User: The target is an archaeal homing endonuclease LAGLIDADG domain-containing protein.

Target sequence: MRVDWNRHPVSVHSDDKEELERLVNFLKLKYSIRKRSLVMEDREEGGFLFFLYQPCDPRWVAEFMNL

Starting nanobody, numbered sequentially: QVQLVESGGGLVQAGDSLRLSCAASGRTSKDYNMGWFRQALGKEREFVAVIVDDDDFTYYTDSVKGRFTISRDNAKNTVYLQMNSLKPEDTAVYYCAREEHYDDDDDDDDYDKMYWGQGTQVTVSS

Folding the sequences together gives this model.
């Protein structure tokens, strides 16, 4: 899983769609992150992505990865 | 289940304005996000703007901030992109996209679905 923290909007990438769906749910339930896109196919790089439209602490994504 | 029809594209000169429309029909919900993407020839598709239904939150990519405005008319099931001060670099096919969201606890398999329009060409000559 890769996050483009310096892109606008911030984007989250993975080859595993289910991983992104679990991350979306984790951020929503624990940190109230609701301003984001749905998980979609990355037609340019392959795999899947979603966008974050609100600030998200990088440590929250790191926390998810350690679960 | 949802059909999107874009309109309003065309050929204009730098500095001109255009307004794009995206009309939704079919099985639509009250909770949706709707946005615009664009793809220039030989380039990757890029995000342009989104409007979020829960509080009319809007978000723009940096290159269009202050020039483009996304808005909607829920009575017409239509979202607009007002494009002012157009530049040749805005030349692209513009796609509307609709993210259908039903309530946070809804078990309906269709509520997390992304729909795309066919696109409308915008060409800005110098």
């Amino acid at each position: 899983m890769r996050v483009d923290w310096n892109r606008h909007p911030v984007s989250v990438h993975s080859d595993d769609k289910e991983e992104l769906e679990r991350l979306v749910n984790f951020l929503k339930l624990k940190y109230s992150i609701r301003k984001r896109s749905l998980v979609m196919e990355d037609r340019e790089e392959g795999g899947f992505l979603f966008f974050l439209y609100q600030p998200c602490d990088p440590r929250w994504v790191a926390e998810f990865m350690n679960l | 289940q949802v059909q999107l029809v874009e309109s309003g594209g065309g050929l204009v000169q730098a500095g001109d304005s255009l307004r794009l429309s995206c009309a939704a029909s079919g099985r639509t919900s009250k909770d949706y996000n709707m946005g615009w993407f664009r793809q220039a020839l030989g380039k990757e598709r890029e995000f342009v703007a989104v409007i979020v239904d829960d509080d009319d939150f809007t978000y723009y990519t940096d290159s269009v901030k202050g020039r483009f405005t996304i808005s909607r008319d829920n009575a017409k099931n239509t979202v607009y992109l007002q494009m002012n001060s157009l530049k040749p670099e805005d030349t692209a096919v513009y796609y509307c996209a609709r993210e259908e969201h039903y309530d946070d606890d809804d078990d309906d398999d269709d509520y997390d679905k992304m729909y795309w329009g066919q696109g409308t060409q915008v060409t800005v000559s110098s």

Reply: Nothing here has been made or measured; all structures and binding effects are predictions.

User: The first candidate has asparagine in place of Tyr59, a CDR2 residue lying against target Pro9 and Tyr53, and isoleucine in place of Met114, which touches target Met40 from CDR3. Does this favour binding or disfavour it?

Reply: It strongly disfavours predicted binding compared with the starting design, our reference. No reliable complex emerges. Losing the ring against Pro9 and Tyr53 could be responsible, but the mutations are not separated.

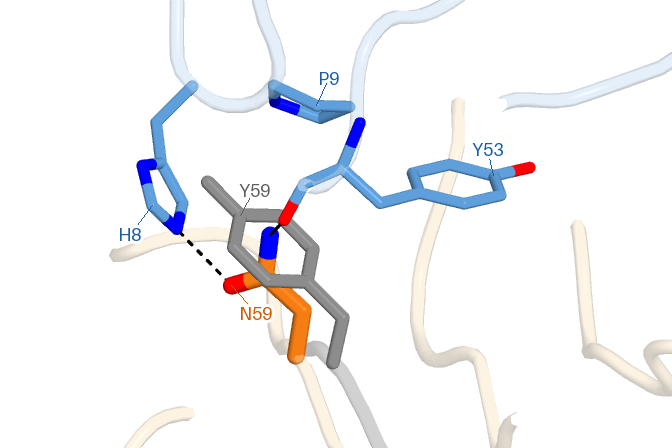
Asparagine in place of Tyr59 near target His8, Pro9 and Tyr53, with old side chains gray, new ones orange and target residues blue. Only one of the repeated predictions is pictured each time, with dashes for its possible hydrogen bonds; the text counts only contacts that most of the models share.

User: How does affinity change with serine in place of Asp54 and tyrosine in place of Asp55? In CDR2, Asp54 has no stable contact, while Asp55 forms a salt bridge with target Lys35.

Reply: It probably falls sharply, and the binder's placement becomes uncertain. Removing negative charge beside the lysine is a plausible cause.

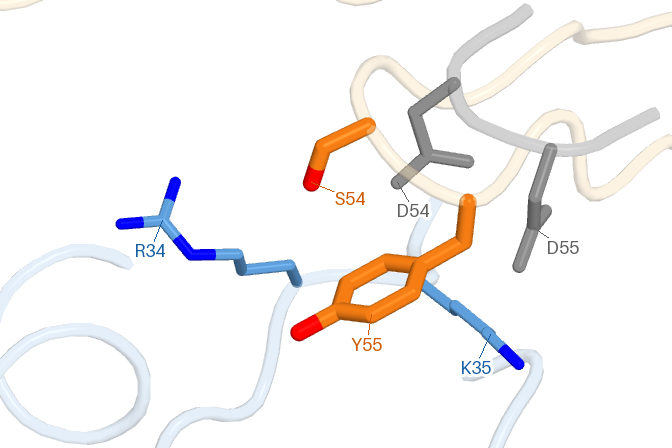
Serine in place of Asp54 and tyrosine in place of Asp55, near target Arg34 and Lys35.

User: With arginine in place of Asp54 and asparagine in place of CDR3's Asp104, neither of which holds a lasting contact, would the binder lose its grip?

Reply: Yes, its predicted grip loosens greatly, with no dependable pose. Direct contacts don't explain this, though a more positive binder may suit the region around target Lys35 poorly.

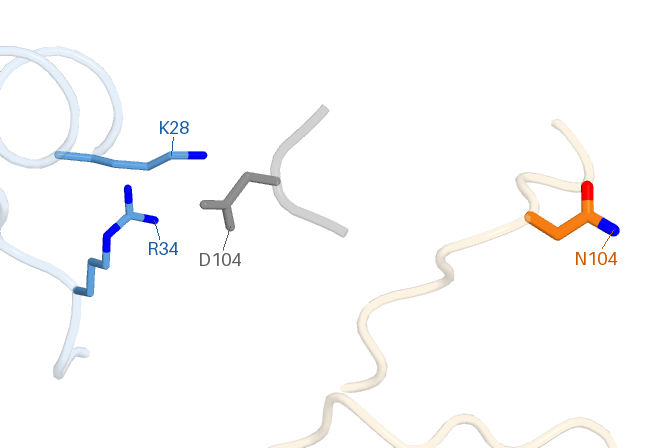
Asparagine in place of Asp104, overlaid on the reference's pose, with target Lys28 and Arg34.

User: In CDR3, His101 rests on target Leu38 and Lys113 grazes it. With phenylalanine in place of His101 and glutamate in place of Lys113, does the candidate bind less well?

Reply: No, it is predicted to bind about as well, so the reference stays. Phe101 touches target Arg36 as well as Leu38, and Glu113 still only brushes Leu38. Both positions may be tolerant, or their effects may cancel.

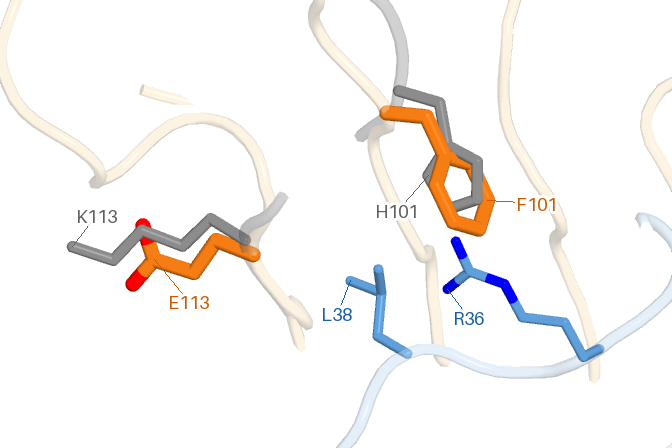
Phenylalanine in place of His101 and glutamate in place of Lys113, near target Arg36 and Leu38.

User: Take leucine in place of Val52, which just reaches target Lys35 from CDR2, and isoleucine in place of Met114, which contacts target Met40. Is this candidate worse at binding?

Reply: No, it is predicted to be better, and it becomes the reference. Leu52 settles against target Lys35 and Tyr53, and Ile114 against Leu38 and Met40. Broader hydrophobic contact seems to outweigh the loss of the binder's Asp55 salt bridge, though neither mutation can be credited alone.

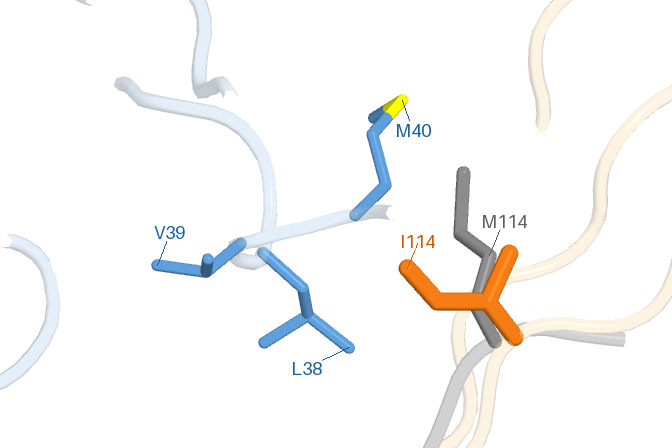
Isoleucine in place of Met114, beside target Leu38, Val39 and Met40.

User: I'm deciding whether to order asparagine in place of Tyr59 with glutamate in place of Lys113. The tyrosine covers target Pro9 and Tyr53; the lysine skims target Leu38. Better or worse?

Reply: Much worse; predicted binding drops and no convincing pose remains. Glu113 appears in an earlier neutral pair, so suspicion falls on the missing tyrosine.

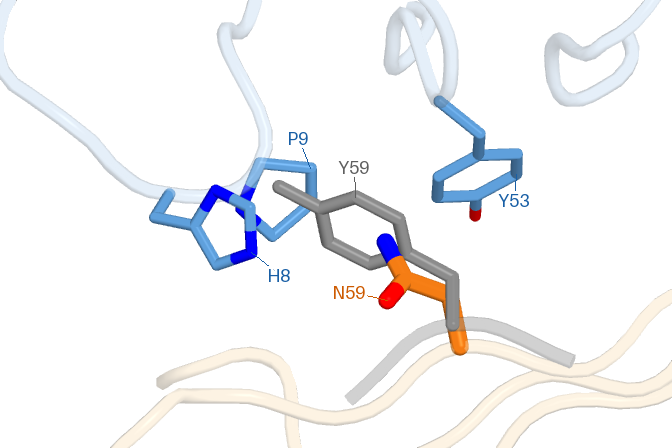
Asparagine in place of Tyr59, with target His8, Pro9 and Tyr53.

User: What about asparagine in place of Tyr59, still on target Pro9 and Tyr53, with phenylalanine in place of His101, which has no steady partner in this reference? Does that favour binding?

Reply: It heavily disfavours it in the prediction, leaving the complex unresolved. A small polar amide probably cannot replace the broad surface of the ring at 59.

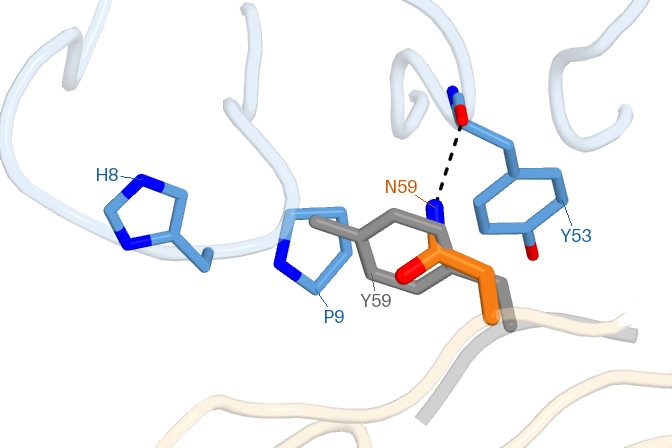
Target His8, Pro9 and Tyr53 around asparagine in place of Tyr59.

User: How is affinity affected by tryptophan in place of Asp53 and glutamate in place of Phe57? Both are in CDR2, where Asp53 makes no consistent contact and Phe57 leans on target Lys35.

Reply: It probably drops steeply, and no trustworthy pose is found. Glutamate could in principle pair with lysine, but it sacrifices the ring's packing. The bulky tryptophan might also disturb the loop.

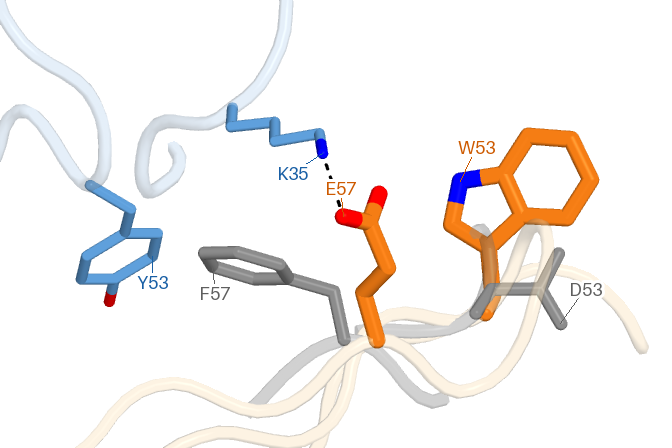
Tryptophan in place of Asp53 and glutamate in place of Phe57, near target Lys35 and Tyr53.

User: Suppose glutamate in place of Phe57, the ring on target Lys35, comes with serine in place of Asp109, a CDR3 residue without a regular contact. Would the grip loosen?

Reply: Yes, it is expected to loosen greatly, again without a settled pose. Glu57 is common to both candidates, suggesting that the lysine's hydrocarbon stem needs a ring beside it.

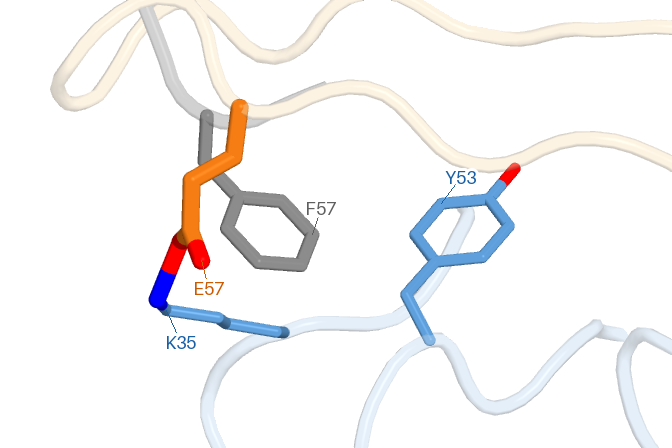
Glutamate in place of Phe57, near target Lys35 and Tyr53.

User: Next is phenylalanine in place of Leu52, which touches target Lys35 and Tyr53, and tyrosine in place of Phe57, which touches Lys35. Does this bind less well than the reference?

Reply: No, it is predicted to bind far better, and it becomes the reference. Phe52 keeps both partners. Tyr57 lies against Lys35 and Tyr53 and hydrogen-bonds to the Tyr53 backbone. The binder's Asp55 regains its salt bridge with Lys35, although its Asp112 now sits near the like-charged target Glu21. The two rings plausibly make a snugger fit, with the new hydroxyl anchoring it.

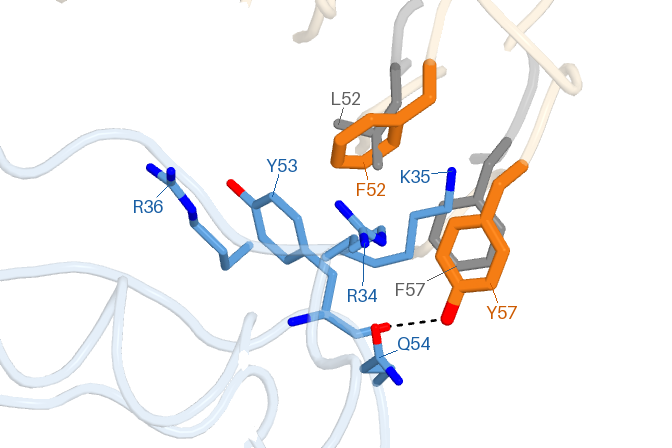
Phenylalanine in place of Leu52 and tyrosine in place of Phe57, with target Arg34, Lys35, Arg36, Tyr53 and Gln54.

User: On this reference, Tyr59 meets target Pro9 and Tyr53, and His101 meets target Leu38. Is a candidate with asparagine in place of Tyr59 and phenylalanine in place of His101 worse at binding?

Reply: Yes, it is predicted to be worse, though it keeps a pose. Asn59 touches target Tyr53 and hydrogen-bonds to its backbone but leaves Pro9, while Phe101 spreads across target Arg36, Ser37 and Leu38. Elsewhere, binder Phe47 gains contact with target Phe51 and binder Tyr57 with target Gln54, while binder Asp62 loses its hydrogen bond to target His8. The improved CDR2 may cushion the loss of the ring without making up for it.

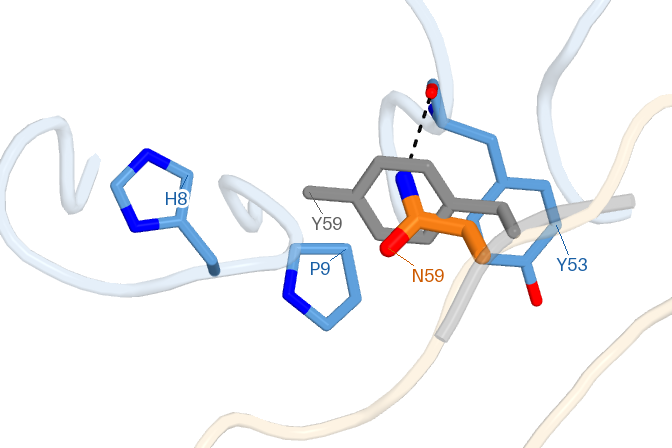
Asparagine in place of Tyr59, beside target His8, Pro9 and Tyr53.

User: I might order leucine in place of Phe52 with phenylalanine in place of His101. Phe52 sits against target Lys35 and Tyr53, and His101 against target Leu38. Better or worse?

Reply: Far worse, by prediction. Both new residues keep those partners, but binder Tyr57 stops packing against target Tyr53. Since Phe101 seems tolerated earlier, the likelier cause is leucine filling the space less well and giving Tyr57 less support.

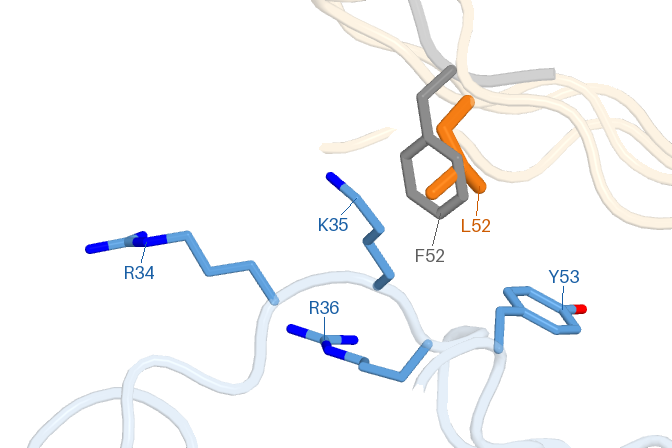
Leucine in place of Phe52, with target Arg34, Lys35, Arg36 and Tyr53.

User: Does aspartate in place of Tyr57, with asparagine in place of Tyr59, favour or disfavour binding? Both tyrosines contact target Tyr53; Tyr57 also bonds to its backbone and touches Lys35, while Tyr59 touches Pro9.

Reply: It strongly disfavours modelled binding, and no credible complex forms. Two short polar side chains presumably leave much of this patch uncovered.

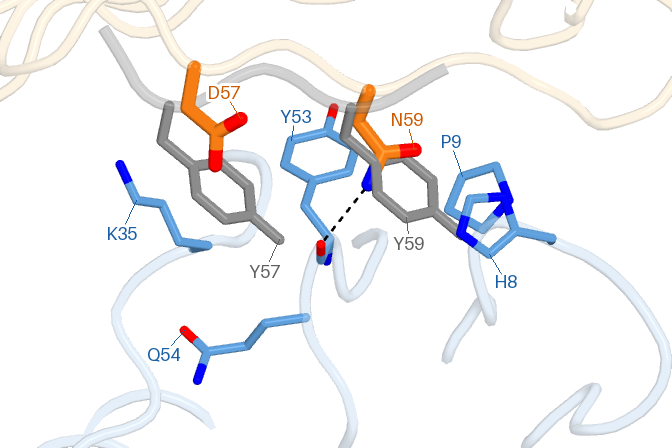
Aspartate in place of Tyr57 and asparagine in place of Tyr59, with target His8, Pro9, Lys35, Tyr53 and Gln54.

User: In CDR3, Glu99 contacts target Ser37 and Leu38 and hydrogen-bonds to the Leu38 backbone. Asp112 touches Leu38 near target Glu21. How does affinity change with methionine in place of Glu99 and tyrosine in place of Asp112?

Reply: It probably falls a long way, with no reliable pose. Methionine cannot reproduce glutamate's hydrogen bond, and tyrosine may crowd the site. Either could outweigh any relief of repulsion from Glu21.

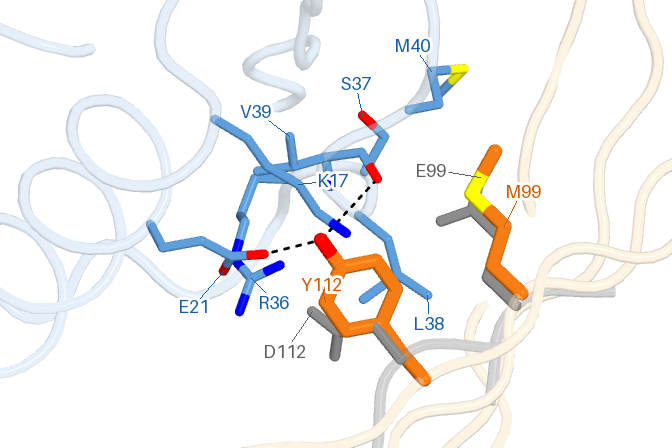
Methionine in place of Glu99 and tyrosine in place of Asp112, with target Lys17, Glu21 and Arg36 through Met40.

User: Would the grip loosen with serine in place of Asp112, on target Leu38 near Glu21, and threonine in place of Ile114, on target Leu38 and Met40?

Reply: Yes, the predicted grip loosens. Ser112 keeps Leu38 and removes the like-charge pairing, but Thr114 only grazes Leu38 and loses Met40. The smaller, more polar threonine probably gives up useful hydrophobic contact.

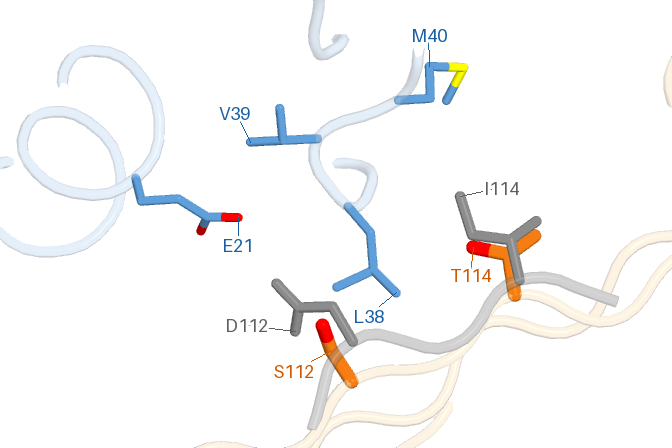
Serine in place of Asp112 and threonine in place of Ile114, near target Glu21, Leu38, Val39 and Met40.

User: Consider aspartate in place of Tyr57, which touches target Lys35 and Tyr53 and bonds to the latter's backbone, plus phenylalanine in place of His101, on target Leu38. Does it bind less well?

Reply: Yes, far less well in the prediction. Asp57 forms a salt bridge with Lys35 but abandons Tyr53, and Phe101 touches target Arg36, Ser37 and Leu38. The binder's Asp54 loses its own bridge to Lys35, and its Asp62 the hydrogen bond to target His8. Trading one salt bridge for another apparently does not pay for the lost ring.

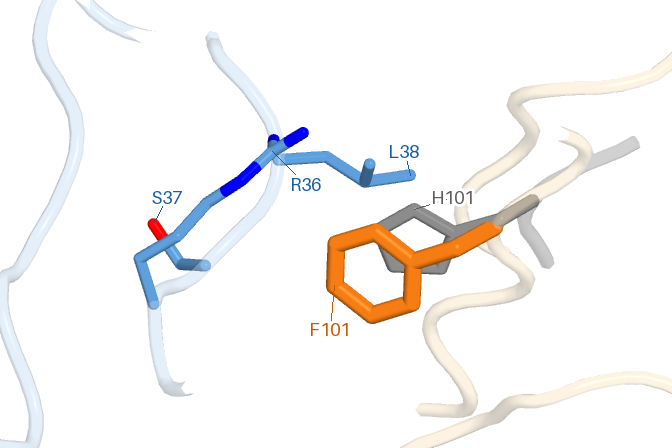
Phenylalanine in place of His101, with target Arg36, Ser37 and Leu38.

User: Is binding worse with phenylalanine in place of Tyr59, on target Pro9 and Tyr53, and tyrosine in place of Glu99, which touches target Ser37 and bonds to the Leu38 backbone?

Reply: Yes, it is predicted to be much worse, with no clear pose. Phenylalanine preserves the ring, so losing Glu99 looks the likelier cause, although the hydroxyl of Tyr59 may matter too.

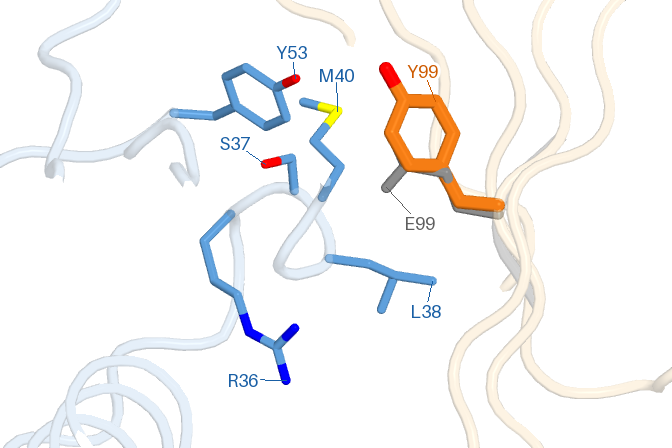
Tyrosine in place of Glu99, with target Arg36, Ser37, Leu38, Met40 and Tyr53.

User: Which design comes out best?

Reply: The one with phenylalanine in place of Val52, tyrosine in place of Phe57 and isoleucine in place of Met114. It has a confidently modelled interface and is predicted to bind far better than the start.

Final sequence: QVQLVESGGGLVQAGDSLRLSCAASGRTSKDYNMGWFRQALGKEREFVAVIFDDDDYTYYTDSVKGRFTISRDNAKNTVYLQMNSLKPEDTAVYYCAREEHYDDDDDDDDYDKIYWGQGTQVTVSS

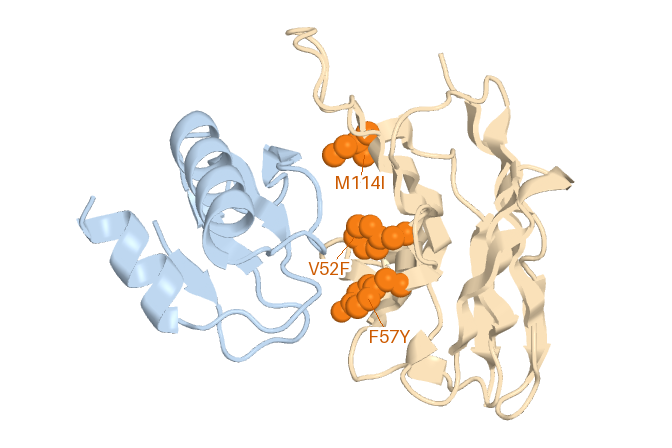
The final complex, with the target pale blue, the binder pale orange and side chains that differ from the start as orange spheres.

User: What does this target want from a binder?

Reply: The predictions favour an aromatic CDR2, with Phe52, Tyr57 and Tyr59 covering target Lys35, Tyr53 and Pro9, and Tyr57 bonding to the Tyr53 backbone. Binder Asp54 and Asp55 complement the charge of Lys35. In CDR3, they favour Glu99 bonding to the target's Leu38 backbone and a hydrophobic residue such as isoleucine at 114, against Leu38 and Met40. The framework adds Phe37 on target Phe51, Phe47 on target Pro9 and Tyr53, and Thr61 and Asp62 at target His8, none of them varied here.

Binder positions 101 and 113 show no clear benefit from change. The predictions argue against acids at 57, asparagine at 59, smaller side chains at 52, threonine at 114, and replacing Glu99 or the CDR2 aspartates. Because every mutation comes in a pair, these individual preferences remain inferences.